# Reshaping a minibinder for a bile-acid 7-alpha-dehydratase

Our target is a bile-acid 7-alpha-dehydratase from Mycobacteriaceae.

Target sequence: MSDPTEPTTWDEIEAVRQLKARYFRHLDTKDWEAWRDLFADDVVGTFDNAVATEGADAAGQTWVGVDELVTSIRGVLEGCTTVHHGHTPEIVLESPTTATGIWAMADIVDFPGGHTLTGAGHYHETYTKTAGQWRIQSIHLTRTRMAFTQAEGAHAHLG

Starting minibinder: MKLTKKEEIIEQMIIVIEIAIDYVKYYKENGDDDDDSKKLLSGAIKFFYRQFLALYKQLQSLQ

Folding the sequences together gives this model.
């Protein structure tokens, strides 16, 4: 019979769910310091640039280390309005301090100048618990949809 | 109007270029003249360059 003061498996799964909820919120509100704190220092992130099912390899961009990851994502998103939503996670505790997760996701990114990315895919993630805190150890975003559009009535100008 | 698959990919490549140009304008108007702002712009430009390359590879796969 488990000690009622110790985290249960469900407490740990909930903690990972809340970690990812903070990932989305801090990203979309551009709280880069709080967002940075969600990752292991040696995080590896890969974000695919294309849908793999279109007959070409879905080449992704890979960043190693939390500073490189955060600086790179901030550079792309600082001037944007974004919506990143994750859903229906499949979370597995692999040990007391390690877990994996697969999240369905959808996003909207409104770029400076009026263009929009609308996309969907899955996050494939690993998590590690250090000093009582879960952090993202690896993140790989795969894509089932990536579409760039121009907002109606907006046109890019050179000049 | 209905575009071919190749024409759709070319349109996406053009949009990515337009976005990259808009980023140069954004950081010119809103960035500081310091190393952090230059890193952010450089990162954004590299991101869109790689996005453009991914689309180009998709275009090539249709030939």
């Amino acid at each position: 019979m488990s000690d009622p003061t110790e985290p249960t498996t469900w407490d740990e799964i909930e903690a990972v769910r809340q970690l990812k909820a903070r990932y989305f919120r801090h990203l979309d509100t551009k709280d880069w310091e709080a967002w940075r704190d969600l990752f292991a220092d040696d995080v590896v992130g890969t974000f695919d640039n294309a849908v793999a099912t279109e007959g070409a390899d879905a080449a992704g961009q890979t960043w190693v280390g939390v500073d490189e990851l955060v600086t790179s994502i901030r550079g792309v998103l600082e001037g944007c309005t974004t919506v990143h939503h994750g859903h229906t996670p499949e979370i597995v505790l692999e040990s007391p301090t390690t877990a994996t997760g697969i999240w369905a996701m959808a996003d909207i990114v409104d770029f400076p100048g009026g263009h929009t990315l609308t996309g969907a895919g899955h996050y494939h993630e690993t998590y590690t618990k250090t000093a009582g805190q879960w952090r993202i150890q690896s993140i790989h975003l795969t894509r089932t949809r990536m579409a760039f559009t121009q907002a109606e009535g907006a046109h890019a100008h050179l000049g | 109007m209905k575009l071919t698959k190749k024409e759709e990919i070319i349109e996406q490549m053009i949009i990515v270029i337009e976005i990259a140009i808009d980023y140069v304008k954004y950081y010119k108007e809103n960035g500081d003249d310091d190393d952090d702002s230059k890193k952010l712009l450089s990162g954004a430009i590299k991101f869109f360059y790689r996005q453009f390359l991914a689309l180009y590879k998709q275009l090539q796969s249709l030939q």

The structures here are computed rather than measured, so every effect on binding is a prediction.

## The binder's second helix

We begin with two substitutions in the binder's second helix, A44->H and K46->L. A44 just grazes the target's G75 and V76, and K46 only brushes the target's Q61.

This design ranks lower, so the starting sequence remains our template, the best design so far. H44 hydrogen-bonds to the target's V76 backbone and reaches its F111 and P112, while L46 has no lasting contact. The whole binder shifts, and its I15 and E18 lose their hold on the target's H115. Perhaps histidine needs more room than the original pose allows, though we cannot separate the two substitutions.

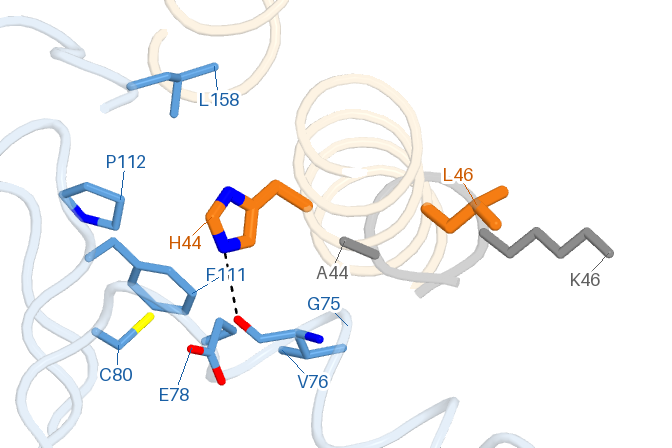
A44->H and K46->L, with old side chains in gray, new ones in orange, and target residues including G75, V76, F111 and P112 in blue. In every panel, a dashed line is a polar contact in that particular model; the text counts only contacts that most of the models share.

Next comes L41->N, on the same helix, where the leucine has no persistent contact with the target. The result ranks lower, and we keep the leucine. The asparagine stays clear of the target too, so contacts don't explain the drop. One possibility is that asparagine supports a helix less well.

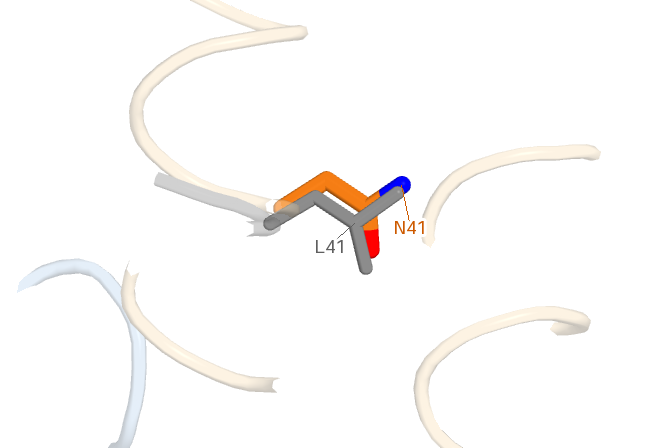
L41->N, with no target residue near enough to be drawn.

Now take R50->Y together with Q51->V. R50 lies against the target's Q61, while Q51 touches the target's N49 and F148 and hydrogen-bonds to the N49 backbone.

The pair ranks higher and becomes the template. Y50 still rests on Q61, and the binder's V51 still meets N49 and F148, without the hydrogen bond. A compact nonpolar side chain may suit the F148 ring, and tyrosine may offer Q61 a broader face. Either could account for the gain.

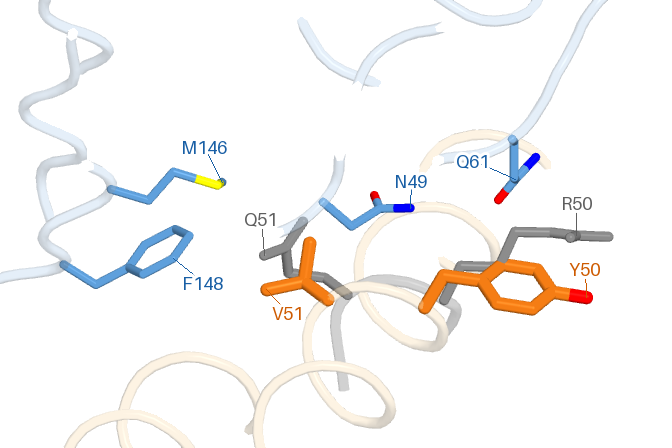
R50->Y and Q51->V beside the target's N49, Q61, M146 and F148.

## Around the target's F148 and V76

Over on the first helix, we have I15->L. The isoleucine sits against the target's H115, F148, T149 and Q150. The ranking hardly moves, and the template keeps I15. Leucine reaches the same residues, which suggests that this surface cares little where the side chain branches.

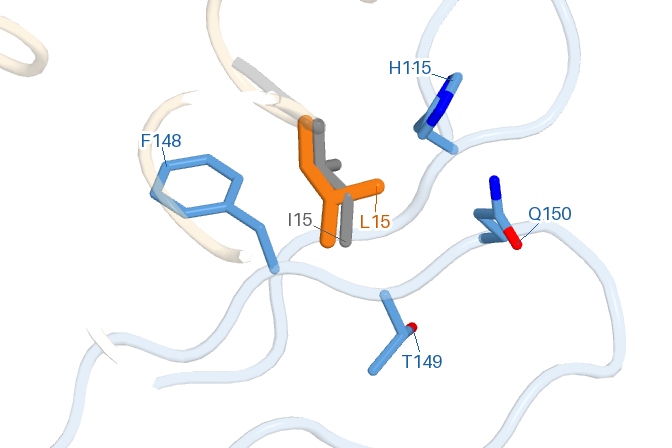
I15->L next to the target's H115, F148, T149 and Q150.

Back on the second helix, consider A44->L with V51->Y. A44 lightly touches the target's G75 and V76, and the binder's V51 rests on the target's N49 and F148.

This design ranks far lower and is dropped. No reliable bound arrangement emerges, so we have no new contacts to read. Both substitutions put a larger side chain where a small one faces the target, so crowding at either site is a reasonable guess.

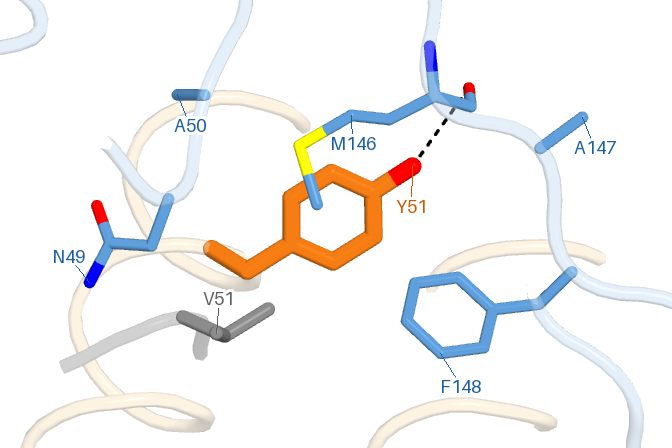
V51->Y with the target's N49, A50, M146, A147 and F148.

What about Y23->T, in the first helix? The tyrosine hydrogen-bonds to the backbone of the target's V76 and lies against V76, F111 and P112.

It ranks higher, and T23 joins the template. Threonine itself only skims P112, but the binder's Y26 now meets the target's E78, and the binder's A44 settles onto G75 and V76. Removing the ring probably lets its neighbors sit closer. So a residue can look well connected and still be worth replacing.

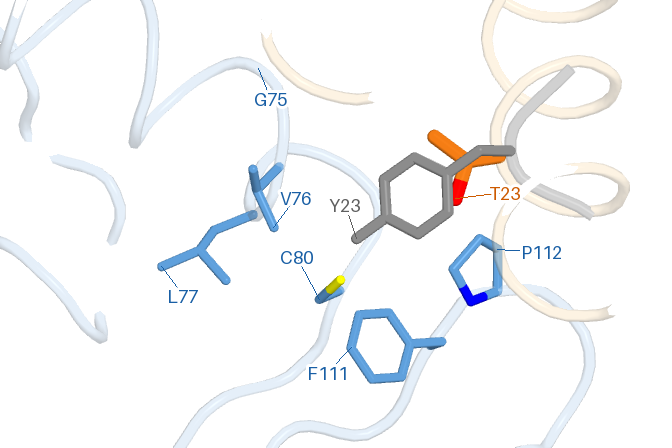
Y23->T among the target's G75, V76, F111 and P112.

Staying on that helix, we combine Q12->I and I15->W. Q12 leans on the target's F148 and hydrogen-bonds to its backbone, while I15 touches the target's H115, F148 and T149.

The combination ranks lower, leaving the template as it is. W15 keeps those neighbors and adds Q150, but I12 scarcely reaches F148, and the binder's V16 and V51 both come away from it. The likely cost is a looser fit around F148, whether from tryptophan's bulk or the missing hydrogen bond.

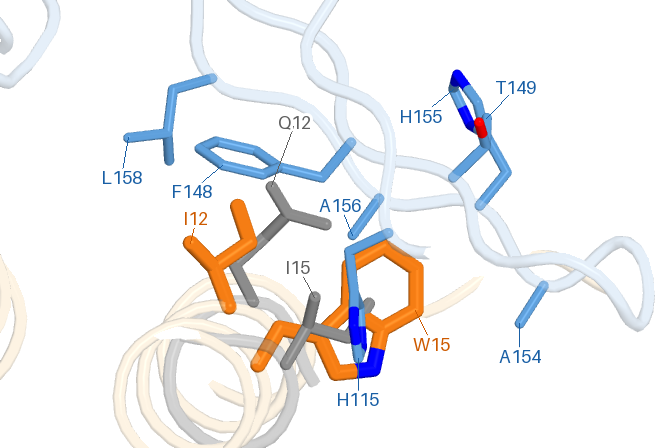
Q12->I and I15->W near target residues including H115, F148 and T149.

## Along the edges of the interface

Toward the end of the second helix, we try A54->M and Q58->E. A54 touches the target's N49, and Q58 hydrogen-bonds to the backbone of the target's own V51, in the same loop.

Together they rank lower, and neither is kept. M54 meets the target's A58 instead of N49, and E58 finds no stable partner. Glutamate lacks glutamine's hydrogen-bond donor, which may explain the lost bond, though methionine could also be too long here.

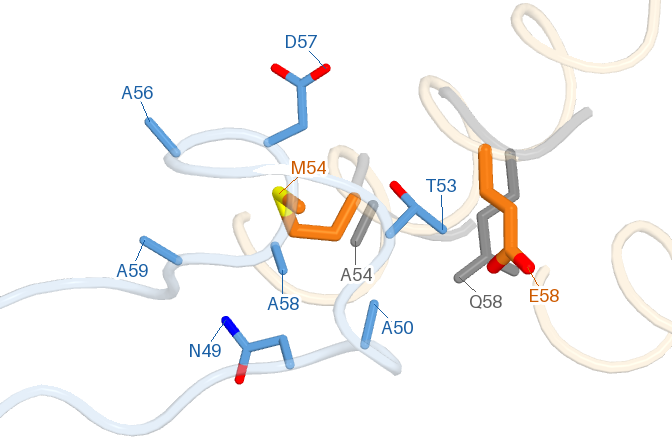
A54->M and Q58->E beside target residues including N49, T53 and A58.

The next design replaces two second-helix lysines, K39->T and K46->S. They make only glancing contact with the target's T71 and Q61, respectively.

It ranks about level with the template, so the lysines stay. T39 now rests on T71 and S46 hydrogen-bonds to Q61, but the binder's A44 loses its fit against the target's G75 and V76. The gains and losses may simply cancel.

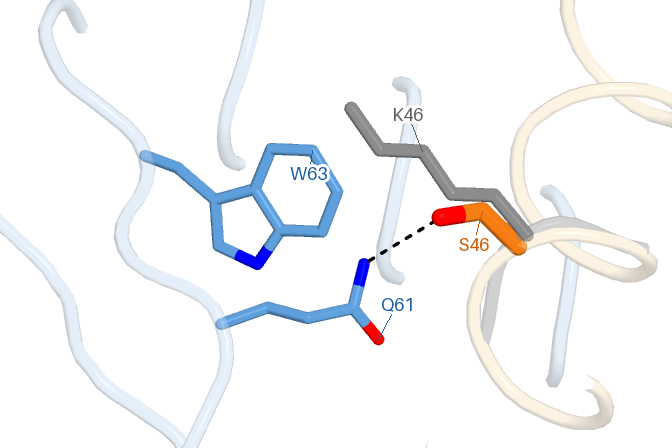
K46->S with the target's Q61 and W63.

K2->P changes the loop at the binder's N-terminus, where the lysine has no regular contact with the target. We see essentially the same rank, and the template stands. Proline doesn't engage the target either, and its rigidity is presumably tolerated outside the helix.

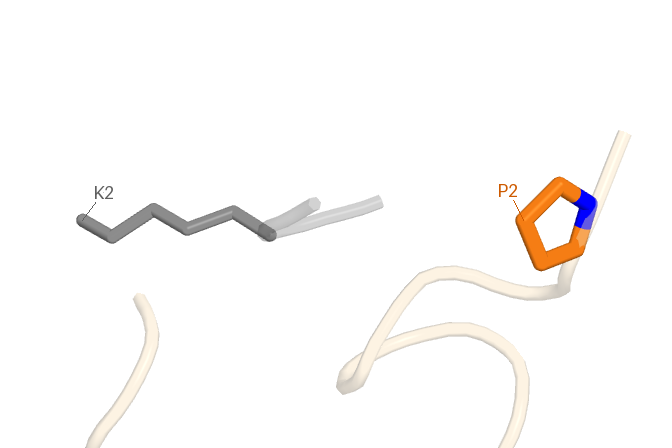
K2->P, with the old binder overlaid on the new pose and no target residue close enough to show.

Now we pair K39->H with V51->F. K39 brushes the target's T71, and the binder's V51 sits against the target's N49 and F148.

This one ranks lower and is set aside. H39 still only brushes T71. F51 adds the target's M146 to its neighbors, but the binder's I15 loses the target's T149, and Y26 parts from the target's P112. As with tyrosine earlier, a ring at position 51 may wedge the surfaces apart, although neither ring is tested alone.

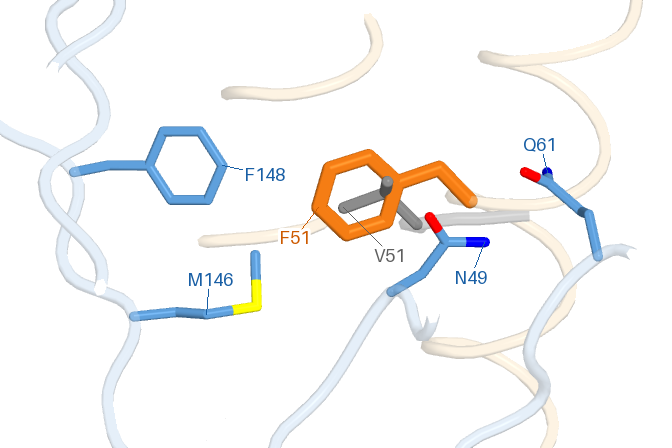
V51->F beside the target's N49, Q61, M146 and F148.

## The target's helix around G75 and the strand at F148

Here the substitutions are L40->D and A44->G. Both face a target helix, L40 lying across its T71, R74 and G75, and A44 against G75 and V76.

The design ranks lower, so both originals remain. D40 forms a salt bridge with R74 but gives up T71 and G75, and G44 only skims the helix. Elsewhere, the binder's Y27 hydrogen-bonds to the R74 backbone and its F48 reaches V76. Apparently these gains don't repay the lost nonpolar contact, and glycine may also loosen the binder's helix.

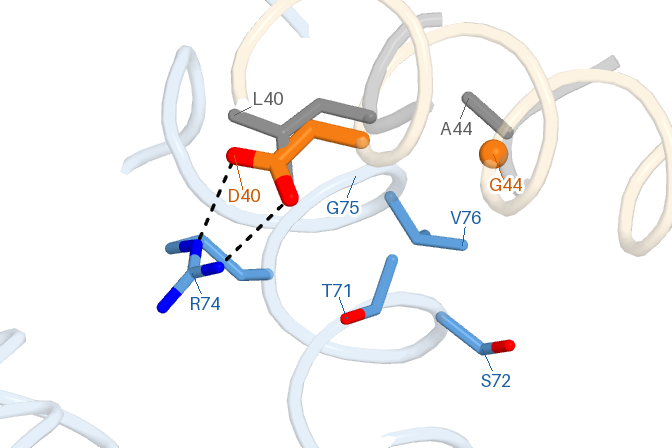
L40->D and A44->G opposite the target's T71, S72, R74, G75 and V76.

We return to the first helix for I15->N, where isoleucine touches the target's H115, F148 and T149. The rank is about unchanged, and I15 stays. Asparagine lies against H115 and F148, hydrogen-bonding to the histidine and to the F148 backbone. Those polar contacts plausibly make up for the nonpolar surface it gives away.

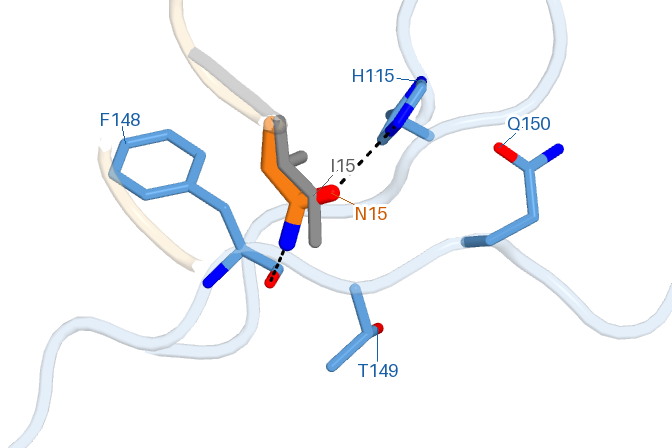
I15->N alongside the target's H115, F148, T149 and Q150.

Then we have Q12->L and K57->R, one on each helix. Q12 contacts the target's F148 and hydrogen-bonds to its backbone, while K57 grazes the target's A56.

This is roughly a tie, and the template holds. L12 touches F148 without the hydrogen bond, and R57 has no settled contact. The binder's K46 gains a salt bridge to the target's E68, and its F47 meets the target's W63, but its I15 and V16 lose T149 and F148, respectively. Contact seems to be redistributed with little net effect.

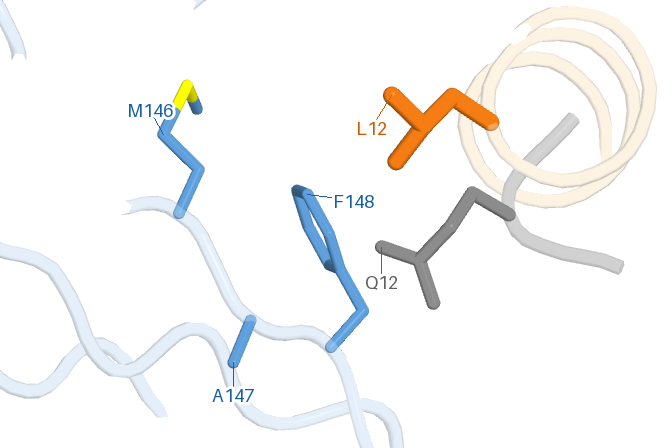
Q12->L by the target's M146, A147 and F148.

Consider Y26->W with G43->A. On the first helix, Y26 covers the target's E78, G79 and P112. On the second, G43 hardly reaches the target's V76.

The design ranks higher, and we carry both substitutions forward. W26 has the same partners as the tyrosine, and A43 rests on the target's S72. The larger ring may cover its patch more fully, while alanine adds a methyl group and generally steadies a helix. We can't say which matters more.

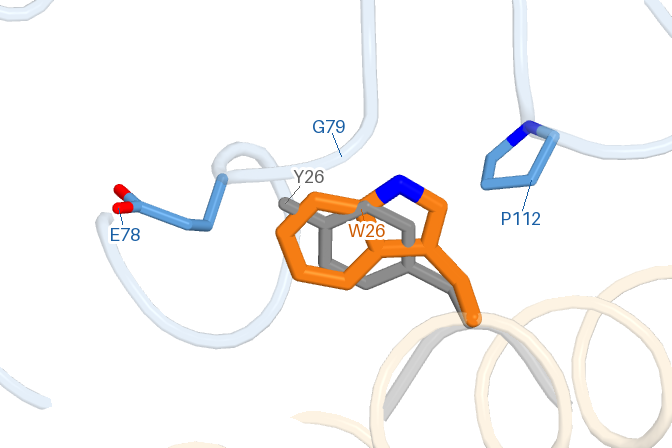
Y26->W with the target's E78, G79 and P112.

## The binder's connecting loop and its flanking helices

D32->G falls in the loop between the binder's helices, where aspartate has no sustained contact with the target. It ranks much the same and isn't adopted. Glycine also stays off the target, which probably explains the indifference, although the binder's A44 does lose touch with the target's V76.

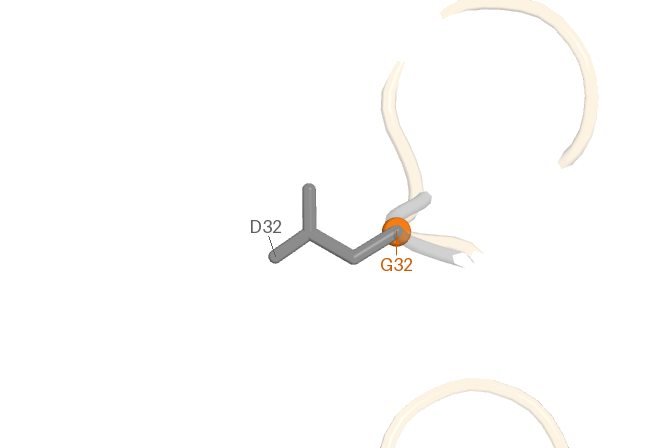
D32->G, with no target residue within drawing distance.

Now for Q12->F and F47->N. Q12 has its contact and backbone hydrogen bond with the target's F148. F47 leans on the target's V76, and its own backbone hydrogen-bonds to the target's Q61.

There is little change in rank, so the template carries on. F12 lies on F148, while N47 hydrogen-bonds to the target's Q61 and S72 backbone and touches its W63 and V76. Meanwhile the binder's V16, A43 and F48 lose contact with F148, S72 and F111, respectively, perhaps offsetting the new bonds.

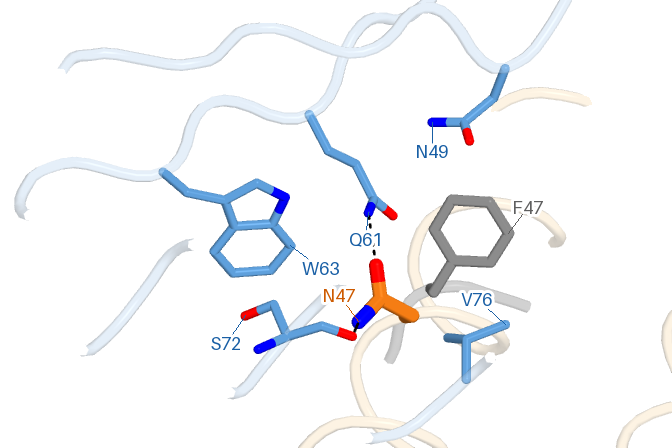
F47->N amid the target's N49, Q61, W63, S72 and V76.

Another design joins L40->R to Y50->N, both on the second helix. L40 spans the target's T71, R74 and G75, and Y50 rests on the target's Q61.

The pair ranks about even and is not taken up. R40 makes a salt bridge with the target's E78, but also brings its positive charge close to R74, so attraction and repulsion may balance. N50 swaps the ring's contact with Q61 for a hydrogen bond.

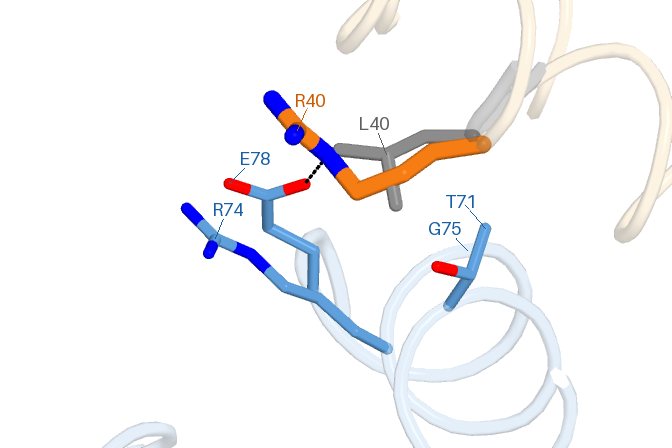
L40->R facing the target's T71, R74, G75 and E78.

On the first helix, we take I15->L with Y27->K. I15 touches the target's H115 and F148, while Y27 lies on the target's G75 and hydrogen-bonds to its backbone.

The ranking stays about where it is, as does the template. L15 adds the target's T149, and K27 keeps the G75 interactions while forming a salt bridge with the target's E78. However, the binder's A44 lifts off G75 and V76, which may cancel any benefit.

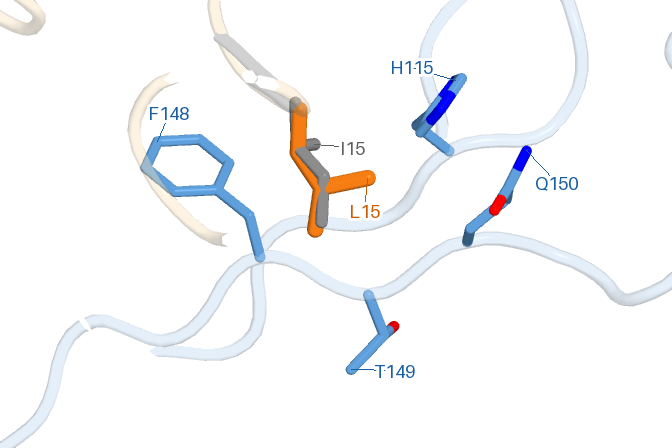
I15->L against the target's H115, F148, T149 and Q150.

## The whole interface

The best design overall carries Y23->T, Y26->W, G43->A, R50->Y and Q51->V. It ranks far higher than the start, and its interface is predicted with confidence.

Final sequence: MKLTKKEEIIEQMIIVIEIAIDTVKWYKENGDDDDDSKKLLSAAIKFFYYVFLALYKQLQSLQ

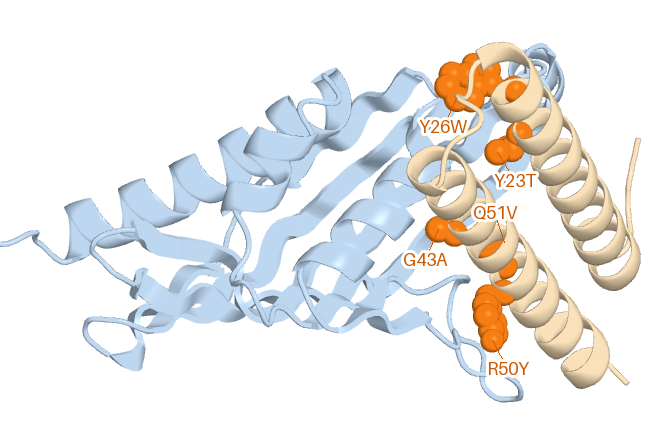
The final complex, with the target in pale blue, the binder in pale orange, and side chains that differ from the start as orange spheres.

So what does this target want? Around its F148 and H115, the predictions favor medium-sized nonpolar side chains, supplied by the binder's I15, V16, I19 and V51, with hydrogen bonds from Q12 and E18. Position 15 also accepts leucine or asparagine.

Along the target's helix and nearby P112, they favor a broad ring at binder position 26, threonine over tyrosine at 23, and alanines at 43 and 44. The binder's Y27, L40, F47 and F48 fill out that surface, though designs with suitably partnered polar residues at 27, 40 or 47 rank similarly. Farther along, the binder's Y50 meets the target's Q61, while its small A54 and hydrogen-bonding Q58 engage the target's N49 loop.

The predictions disfavor asparagine at binder position 41. With less certainty, because the substitutions come in pairs, they also argue against large rings at 15 or 51, bulk or glycine at 44, aspartate at 40, and methionine at 54 with glutamate at 58. Above all, they favor side chains sized to keep both helices seated, since an added hydrogen bond or salt bridge seems to buy little when neighboring contacts slip away.